The target is a copper amine oxidase-like protein from Eubacteriales, and the sequence used here may represent a single domain of it. The site in question combines strands bearing aromatic side chains, a helical stretch with glutamates and tyrosines, and loops that offer both hydrophobic residues and backbone groups.

Target sequence: MKRFLSAAAAAALALSLNTAALAAGGYAGSITINGTALDTSGLPAASAPYTAVPLRSVAESDYGYAAWYPEEGRSFFSLDGNSIYVDCATGAIELNGEAQTGMTASFTQGVTFVPVELLNHLEGYTATVQDSRIAIVTPNGEALTKLARQIIAKIELGASNKPAESELKEYYGLDTARFDEVAAFFPMMISADTIVIGKVKSGEMDAVKKELEAVRARTQQSFEQYLPEPLERAKNGRVVTSGDYVMLIISGDNDTAIQMFRDGVKG

The binder is a helical miniprotein of 83 residues, which starts as: NEGIKKLIAFLELLIESPVLDEEIKEEAQEVLEKLKELLEKGSSPEEKRKQIIAAVEVYYAPYEKGYAGEIWEFDKKARRNLR

Folding the sequences together gives this model.
Amino acid sequence: MKRFLSAAAAAALALSLNTAALAAGGYAGSITINGTALDTSGLPAASAPYTAVPLRSVAESDYGYAAWYPEEGRSFFSLDGNSIYVDCATGAIELNGEAQTGMTASFTQGVTFVPVELLNHLEGYTATVQDSRIAIVTPNGEALTKLARQIIAKIELGASNKPAESELKEYYGLDTARFDEVAAFFPMMISADTIVIGKVKSGEMDAVKKELEAVRARTQQSFEQYLPEPLERAKNGRVVTSGDYVMLIISGDNDTAIQMFRDGVKG
Amino acid sequence: NEGIKKLIAFLELLIESPVLDEEIKEEAQEVLEKLKELLEKGSSPEEKRKQIIAAVEVYYAPYEKGYAGEIWEFDKKARRNLR
């Protein structure tokens, strides 16, 4: 239901951002990400104002990553499990391995601008333009994703990534069909640290608990005795519930994670 | 041996990276060959552990060089290749 999250909060923050952006004399629009103003004050004018976004700034403000590869003549951007390559000579865009025909990036003073519409091709993203305002809604604005990130930071969960929803079943063994909302963070293949928080659809809790226990068990099976720390963490992983909410946690501090989960979902 | 197969799949992708230093790729190739040998011939637990540690060090080398986003892409693709 991410389409229903955005209108009132985005409008209020866009008004604040417009005041700050007008001081810069460069980039002429306002951008919000999950209702929070993006700082554009140091950015140059885009060749297509109001319909182009500074992709590095968007990525870095939303738990993403950007890199420039001058020897290959291209840039890389990671946004919530979406991978974007931009050819610096042509502006050609590749999203998740697919060429994006009909759209090109543009470059001004070292800043990569992309059409706002590219963001609507990213899984989990919605970008709307109204007047001079761009409102971007991402999965990182969802309540359970915010809670999971707070827990991750507090317990210092090992390096983990948030896969795209479409990848969860096929590559991570997590079927999202039984959830109303889910946040899932999976580790590098050499780590076991995992957090999944979900709001479970009515009548589905028993099946979801079984599914999450299977994820824990498969994680345990992935580590032979020669990687004892990940193995021990996987063995001690927990599946817990609070009302309609469930969490799988594999970490070095499950007790803190469980307390924060229960407090955060008001179970 | 599932952990070793995962490391092999990852190292095969790392070696083919267009962005990583040749020094990293050469180290990865050496470790990859040793891991494949261990799978074929078996090894003592101590030798197996030694080579897994070496592979983990190579696994994180791109991260230390500022290619953290790419290490996650290699990890995702390696999972696909193991299917």

All structures and outcomes here come from a computational model, so they are plausible predictions that no measurement has checked. The starting design has no reliable placement on the target. Each trial alters the working design, the best one so far, and is compared with it.

Trial 1 makes Ala78Phe in the binder's fourth helix, and it ranks worse. A methyl group becomes a bulky aromatic ring, but neither version settles on the target, so there are no contacts to explain the loss. Ala78 stays.

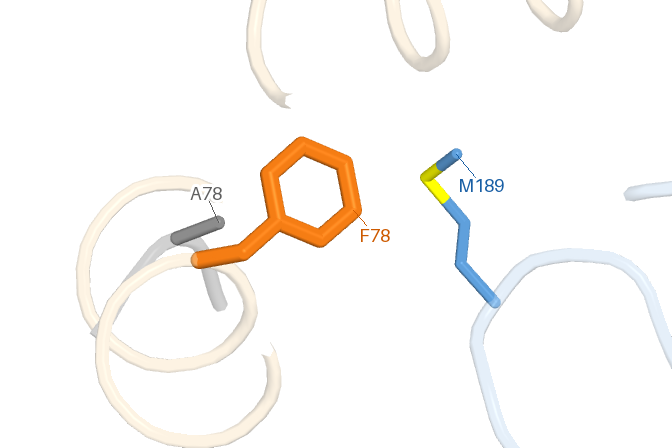
Ala78Phe near target Met189, with the old side chain in gray, the new one in orange and the target in blue. Here and below, any dashes link polar atoms that lie close in one sampled model; the discussion ignores those that don't recur across predictions.

In trial 2, Phe10Ser + Tyr59Leu lowers predicted affinity. The changes remove aromatic rings from the first and third helices, leaving a small polar side chain and an aliphatic one. Losing packing surface may matter, but the binder still has no defined position, and the two effects cannot be separated.

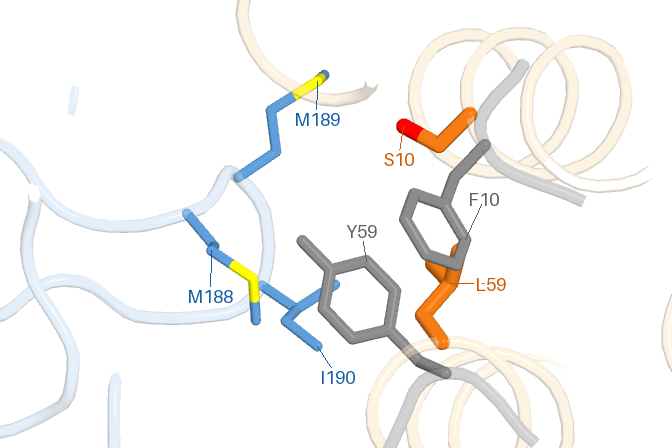
Phe10Ser and Tyr59Leu, with target Met188, Met189 and Ile190.

Trial 3, Val56Phe in the third helix, also ranks worse. The position stays hydrophobic while becoming much larger. The ring may fit less well than the compact valine, though without a dependable complex that is only a guess.

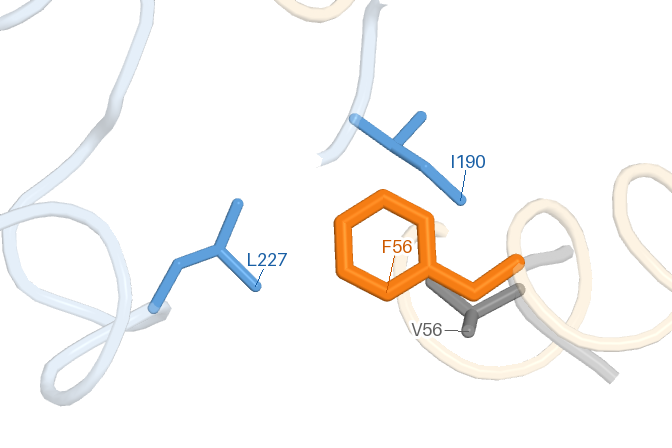
Val56Phe, with target Ile190 and Leu227.

With Tyr67Lys in trial 4, predicted affinity is lower. This exchanges an aromatic ring early in the fourth helix for a flexible, positively charged chain. Placement is uncertain before and after, so no particular interaction accounts for the result.

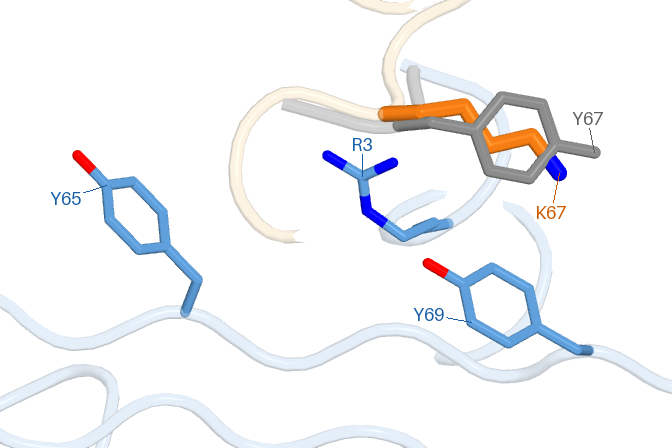
Tyr67Lys, with target Arg3, Tyr65 and Tyr69.

Trial 5 makes Ala78Gly, which ranks worse and again leaves the binder unplaced. Both a larger and a smaller residue have now done less well than alanine here, perhaps because alanine supports the helix better than either. The starting sequence remains the working design.

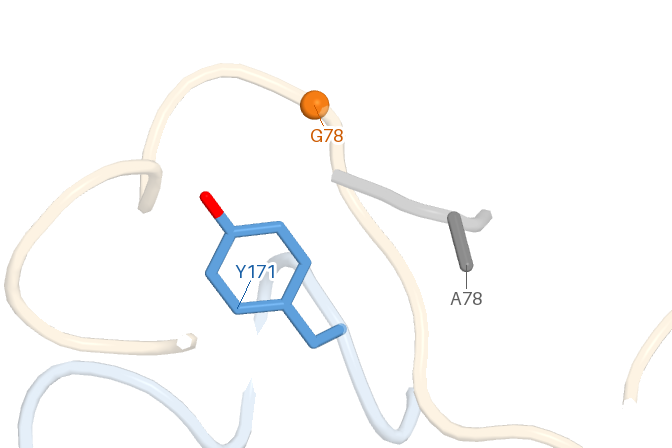
Ala78Gly near target Tyr171, with the old binder laid onto the new pose.

Trial 6 combines Tyr60Glu + Trp72Arg, and predicted affinity is higher. The binder now takes up a well-defined position. Glu60, on its third helix, lies against target Ile190, and Arg72, on its fourth, lies against target Met188. Both new residues are charged, yet their contacts are with hydrophobic side chains. Glutamate and arginine have methylene groups that can rest on such a surface while their tips stay in water, which may be what happens here. This trial cannot divide the credit, and both changes enter the working design.

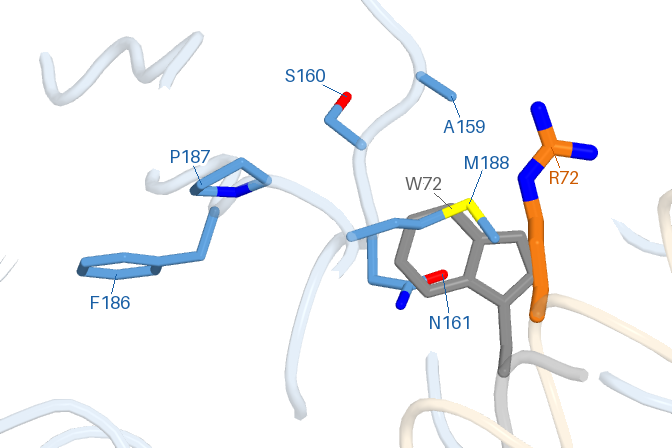
Trp72Arg, with target residues including Ser160, Asn161, Pro187 and Met188.

Trial 7, Arg72Tyr + Arg79Tyr, ranks worse. In the working design, Arg72 rests on target Met188, while Arg79, two turns along the same helix, lies against target Tyr172 and hydrogen bonds to the backbone of target Pro187. With tyrosines at both positions, the complex is no longer well defined. A rigid phenol probably cannot reproduce arginine's reach and hydrogen-bonding geometry, although either change could be responsible.

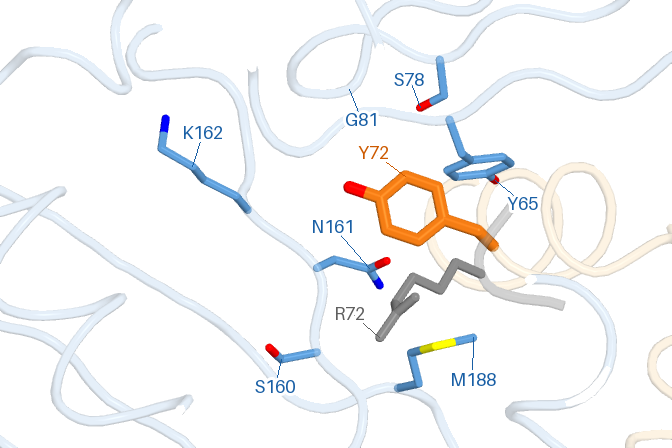
Arg72Tyr, with target residues including Ser160, Asn161, Lys162 and Met188.

Arg80Gly, in trial 8, lowers predicted affinity. Binder Arg80 forms a salt bridge with Glu167 and leans on Tyr171, both in the helical part of the site. Glycine can do neither, and the binder loses its settled position. This single change suggests that the side chain helps anchor the end of the fourth helix, though glycine's tendency to loosen helices may contribute.

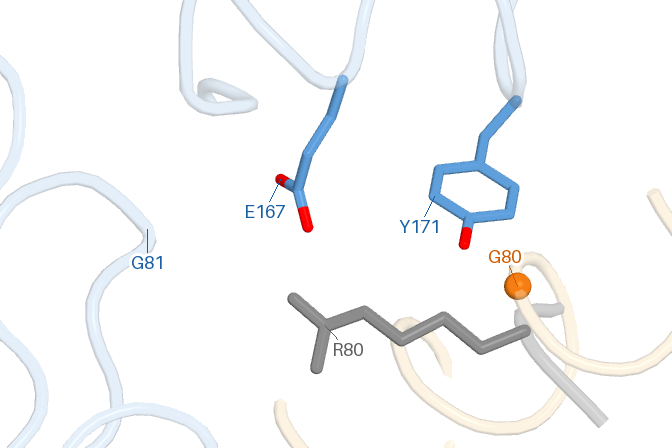
Arg80Gly laid onto the earlier design's pose, with target Gly81, Glu167 and Tyr171.

Trial 9 makes Arg72Gly + Arg79His and ranks far worse. Glycine removes the side chain that met target Met188, and histidine is probably too short to span target Tyr172 and the Pro187 backbone as arginine does. No dependable complex remains. Together with trial 7, this suggests that at least one of these arginines matters, without showing which.

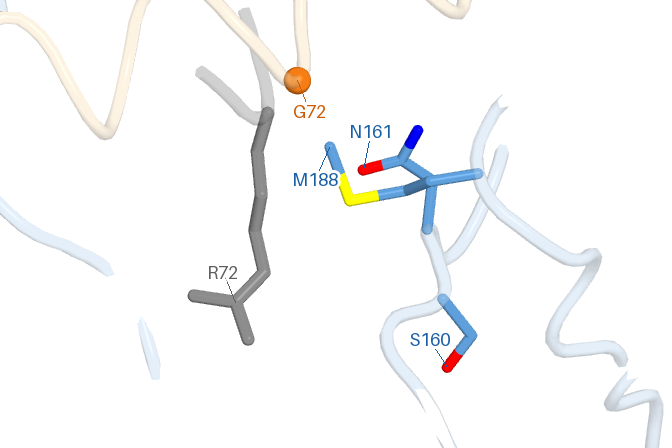
Arg72Gly, with target Ser160, Asn161 and Met188.

In trial 10, Phe10Tyr gives lower predicted affinity. Phe10, on the binder's first helix, sits against target Met189, a favorable pairing of an aromatic ring with a thioether. Adding just a hydroxyl leaves the binder's placement uncertain. The polar group may land where it has no partner, which would also fit the earlier result with serine, although that change came paired with another. Phe10 is kept.

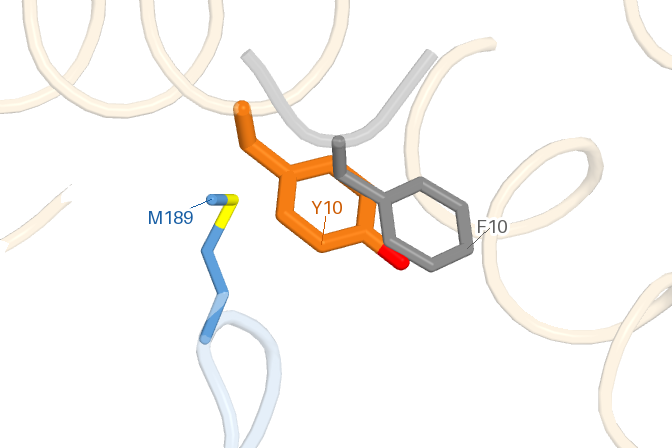
Phe10Tyr beside target Met189.

Trial 11 makes Phe74Arg in the fourth helix, and it ranks better. The phenylalanine has no consistent contact with the target, and the arginine only grazes target Tyr69, so local contacts explain little. Elsewhere, binder Leu7 gains packing against target Tyr226, and binder Glu73 against target Tyr65. The hydrogen bond from binder Lys6 to target Ser222 disappears, as do the contacts of binder Pro18 with target Glu72 and binder Lys48 with target Tyr226. Replacing an unused hydrophobic group at the rim may let the binder seat a little differently. Arg74 joins the working design.

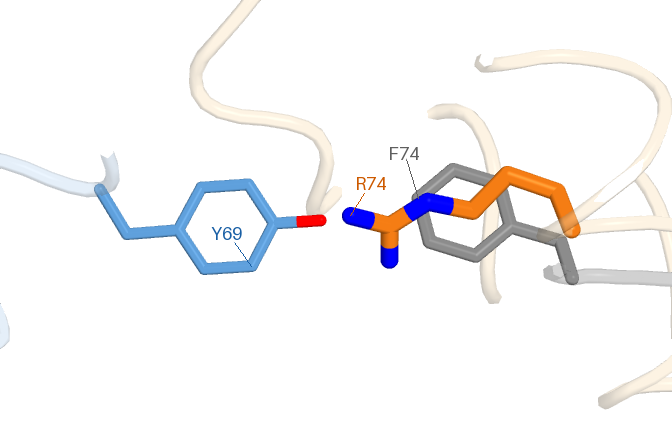
Phe74Arg beside target Tyr69.

With Val19Gly + Arg80Met in trial 12, predicted affinity is far lower. Val19, in a binder loop, lightly brushes the target strand at Tyr65, Ala67, Trp68 and Tyr69, and glycine removes that side chain while making the loop more flexible. Methionine keeps much of Arg80's length and could in principle still lie on target Tyr171, but it cannot form the salt bridge to Glu167. The variant has no clear position on the target, and either loss could contribute.

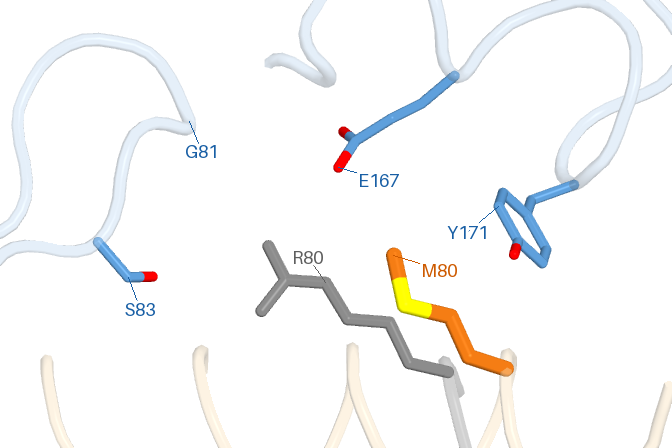
Arg80Met, with target Gly81, Ser83, Glu167 and Tyr171.

Trial 13, Arg72Trp, restores the original residue and ranks far worse. In the current working design, Arg72 hydrogen bonds to the backbone of target Ser160 and lies along Asn161. Tryptophan instead rests against Ser160 and Met188 without that bond.

The effect spreads along the fourth helix. Binder Glu70 loses its hydrogen bond to target Tyr65, and binder Glu73 loses both its packing on Tyr65 and its hydrogen bond to target Ser78. New bonds from Glu73 to target Ser83 and from binder Lys76 to the target Gly81 backbone evidently do not compensate. The bulky indole probably nudges the helix away from its fit on the strands. This isolates a benefit of Arg72 in the present background, while the value of Glu60 remains unresolved.

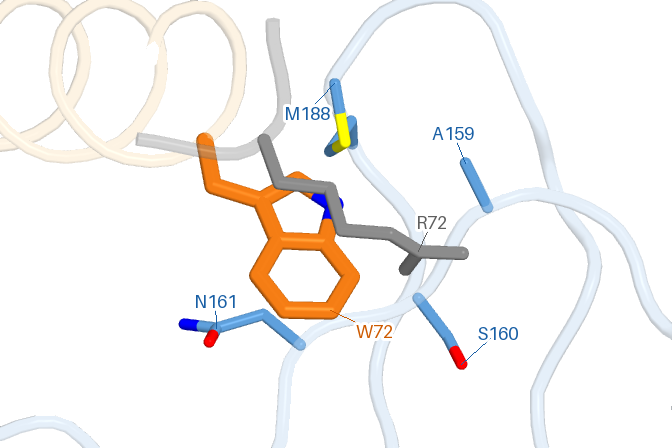
Arg72Trp, with target Ala159, Ser160, Asn161 and Met188.

In trial 14, Arg80Tyr raises predicted affinity. The salt bridge to target Glu167 gives way to a hydrogen bond with the same residue, and packing that involved only target Tyr171 now extends to Glu167 and Tyr172. Nearby, binder Lys76 takes up a salt bridge with Glu167 and hydrogen bonds to the backbone of target Gly81. Target Met189 gains contact with binder Arg79 and loses it with binder Phe10.

Tyrosine seems to suit this patch because it offers a ring to the aromatic residues and a donor to the carboxylate, while lysine supplies the charge. Glycine and methionine both lack such a side-chain donor, consistent with this reading, although methionine was not tested alone. Tyr80 is carried forward.

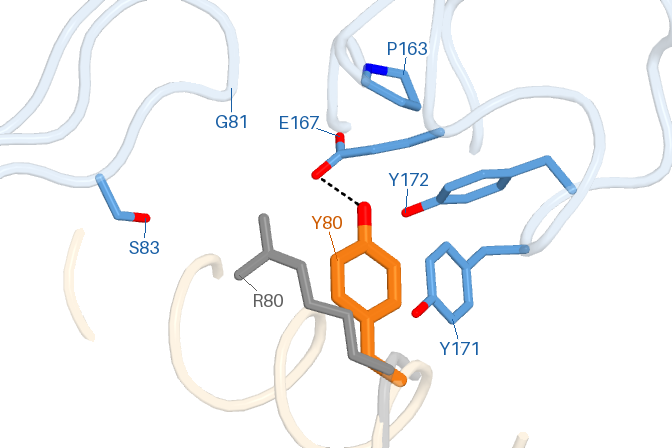
Arg80Tyr, with target residues including Gly81, Glu167, Tyr171 and Tyr172.

Trial 15 combines Glu27Arg + Glu73Trp and ranks far worse. Position 27, on the second helix, makes no lasting target contact with either residue. Binder Glu73, however, lies against target Tyr65 and Phe76 and hydrogen bonds to Ser78. Tryptophan holds none of these contacts, and the binder adopts a different pose. That points to position 73 as the likelier cause, though an indirect effect of the charge reversal at 27 cannot be excluded.

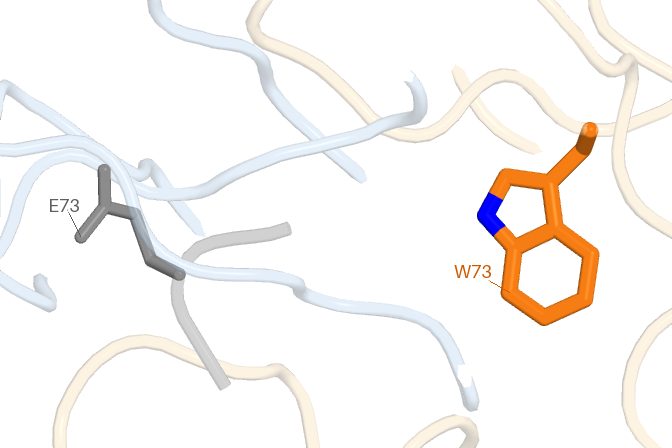
Glu73Trp, with the old binder laid onto the new pose and no target residue near enough to draw.

Lys6Arg, in trial 16, makes predicted affinity far lower. Both residues are positive, and both reach from the first helix to target Met189, so the local contact does not explain the drop. The binder as a whole shifts. Its Leu7, Pro18 and Tyr63 leave target Tyr226, Tyr69 and Ala159, respectively, while its Phe10, Pro18 and Lys48 meet target Met189, Glu72 and Tyr226. This partly reverses the rearrangement of trial 11, suggesting that the broader guanidinium group favors a poorer seating. Lys6 stays.

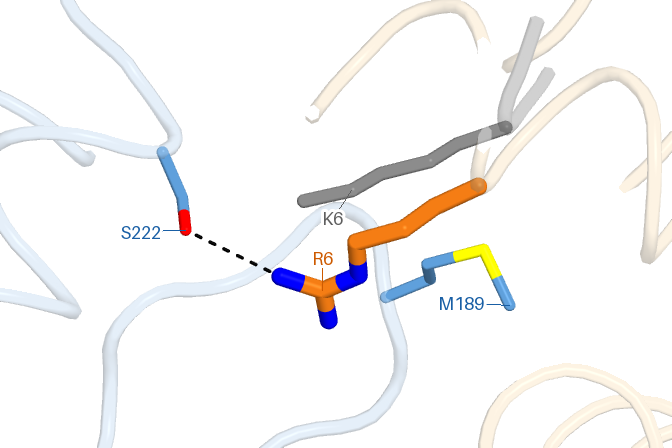
Lys6Arg, with target Met189 and Ser222.

Trial 17 makes Glu23Tyr + Gly69Ile, which ranks far worse. Glu23, on the second helix, has no persistent target contact, whereas Gly69, on the fourth, just skims target Tyr65. The variant cannot be placed with confidence. A branched side chain at 69 may crowd the approach of the helix to the strand, but the paired change leaves that unproven.

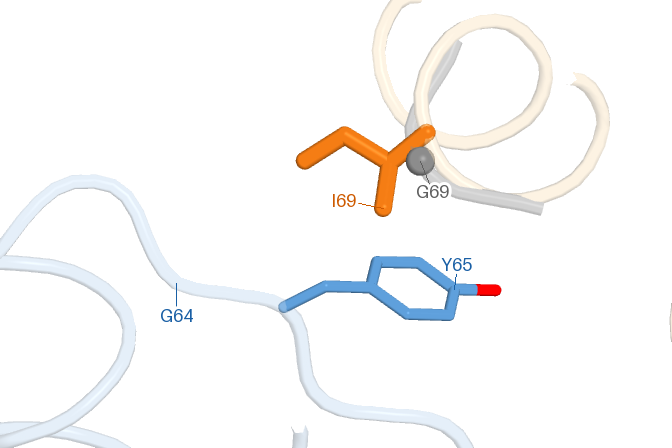
Gly69Ile laid onto the earlier design's pose, with target Gly64 and Tyr65.

The best design overall is the one from trial 14, carrying Tyr60Glu + Trp72Arg + Phe74Arg + Arg80Tyr. It ranks far better than the start, and its interface is predicted with confidence.

Final sequence: NEGIKKLIAFLELLIESPVLDEEIKEEAQEVLEKLKELLEKGSSPEEKRKQIIAAVEVYEAPYEKGYAGEIRERDKKARYNLR

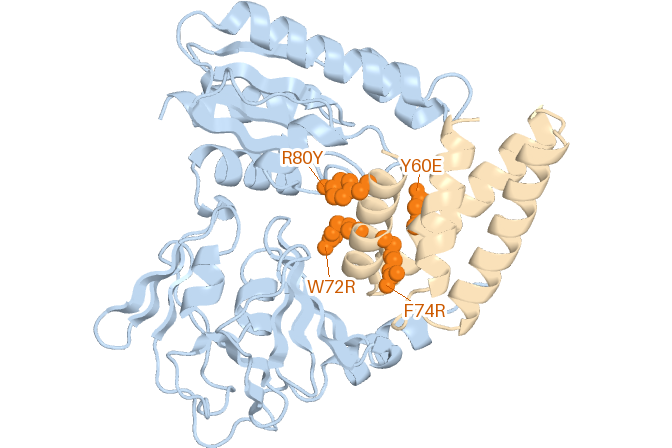
The final complex, with the target in pale blue, the binder in pale orange and the side chains that differ from the start as orange spheres.

The predictions favor a binder that covers the target's hydrophobic loops with nonpolar surface. Binder Tyr59, Tyr63 and Ile71 gather around target Met188, and binder Lys6 and Leu82 meet Met189. Binder Leu7, Ile52 and Val56 between them cover target Ile190, Tyr226 and Leu227, while the binder's Pro18 and Val19 rest on Tyr69 in the strand region. Most of these roles are read from the final model and were not tested individually.

Along the fourth helix, the favored side chains combine packing with polar bonds. Glutamates at 70 and 73 engage the hydroxyls of the target's strands, Asp75 and Arg79 bond to the backbone of its methionine-bearing loop, and Lys76 pairs with its Glu167. Single changes give the clearest support to arginine over tryptophan at 72, arginine over phenylalanine at the peripheral position 74, and tyrosine over arginine at 80.

The predictions argue against stripping the side chain from 80, adding a hydroxyl at 10, or treating arginine as interchangeable with Lys6. Paired changes also caution against bulk at 69 and 73 and against replacing Arg79. Introducing an aromatic ring is favored only at 80, where it both packs against the target's tyrosines and keeps a polar bond.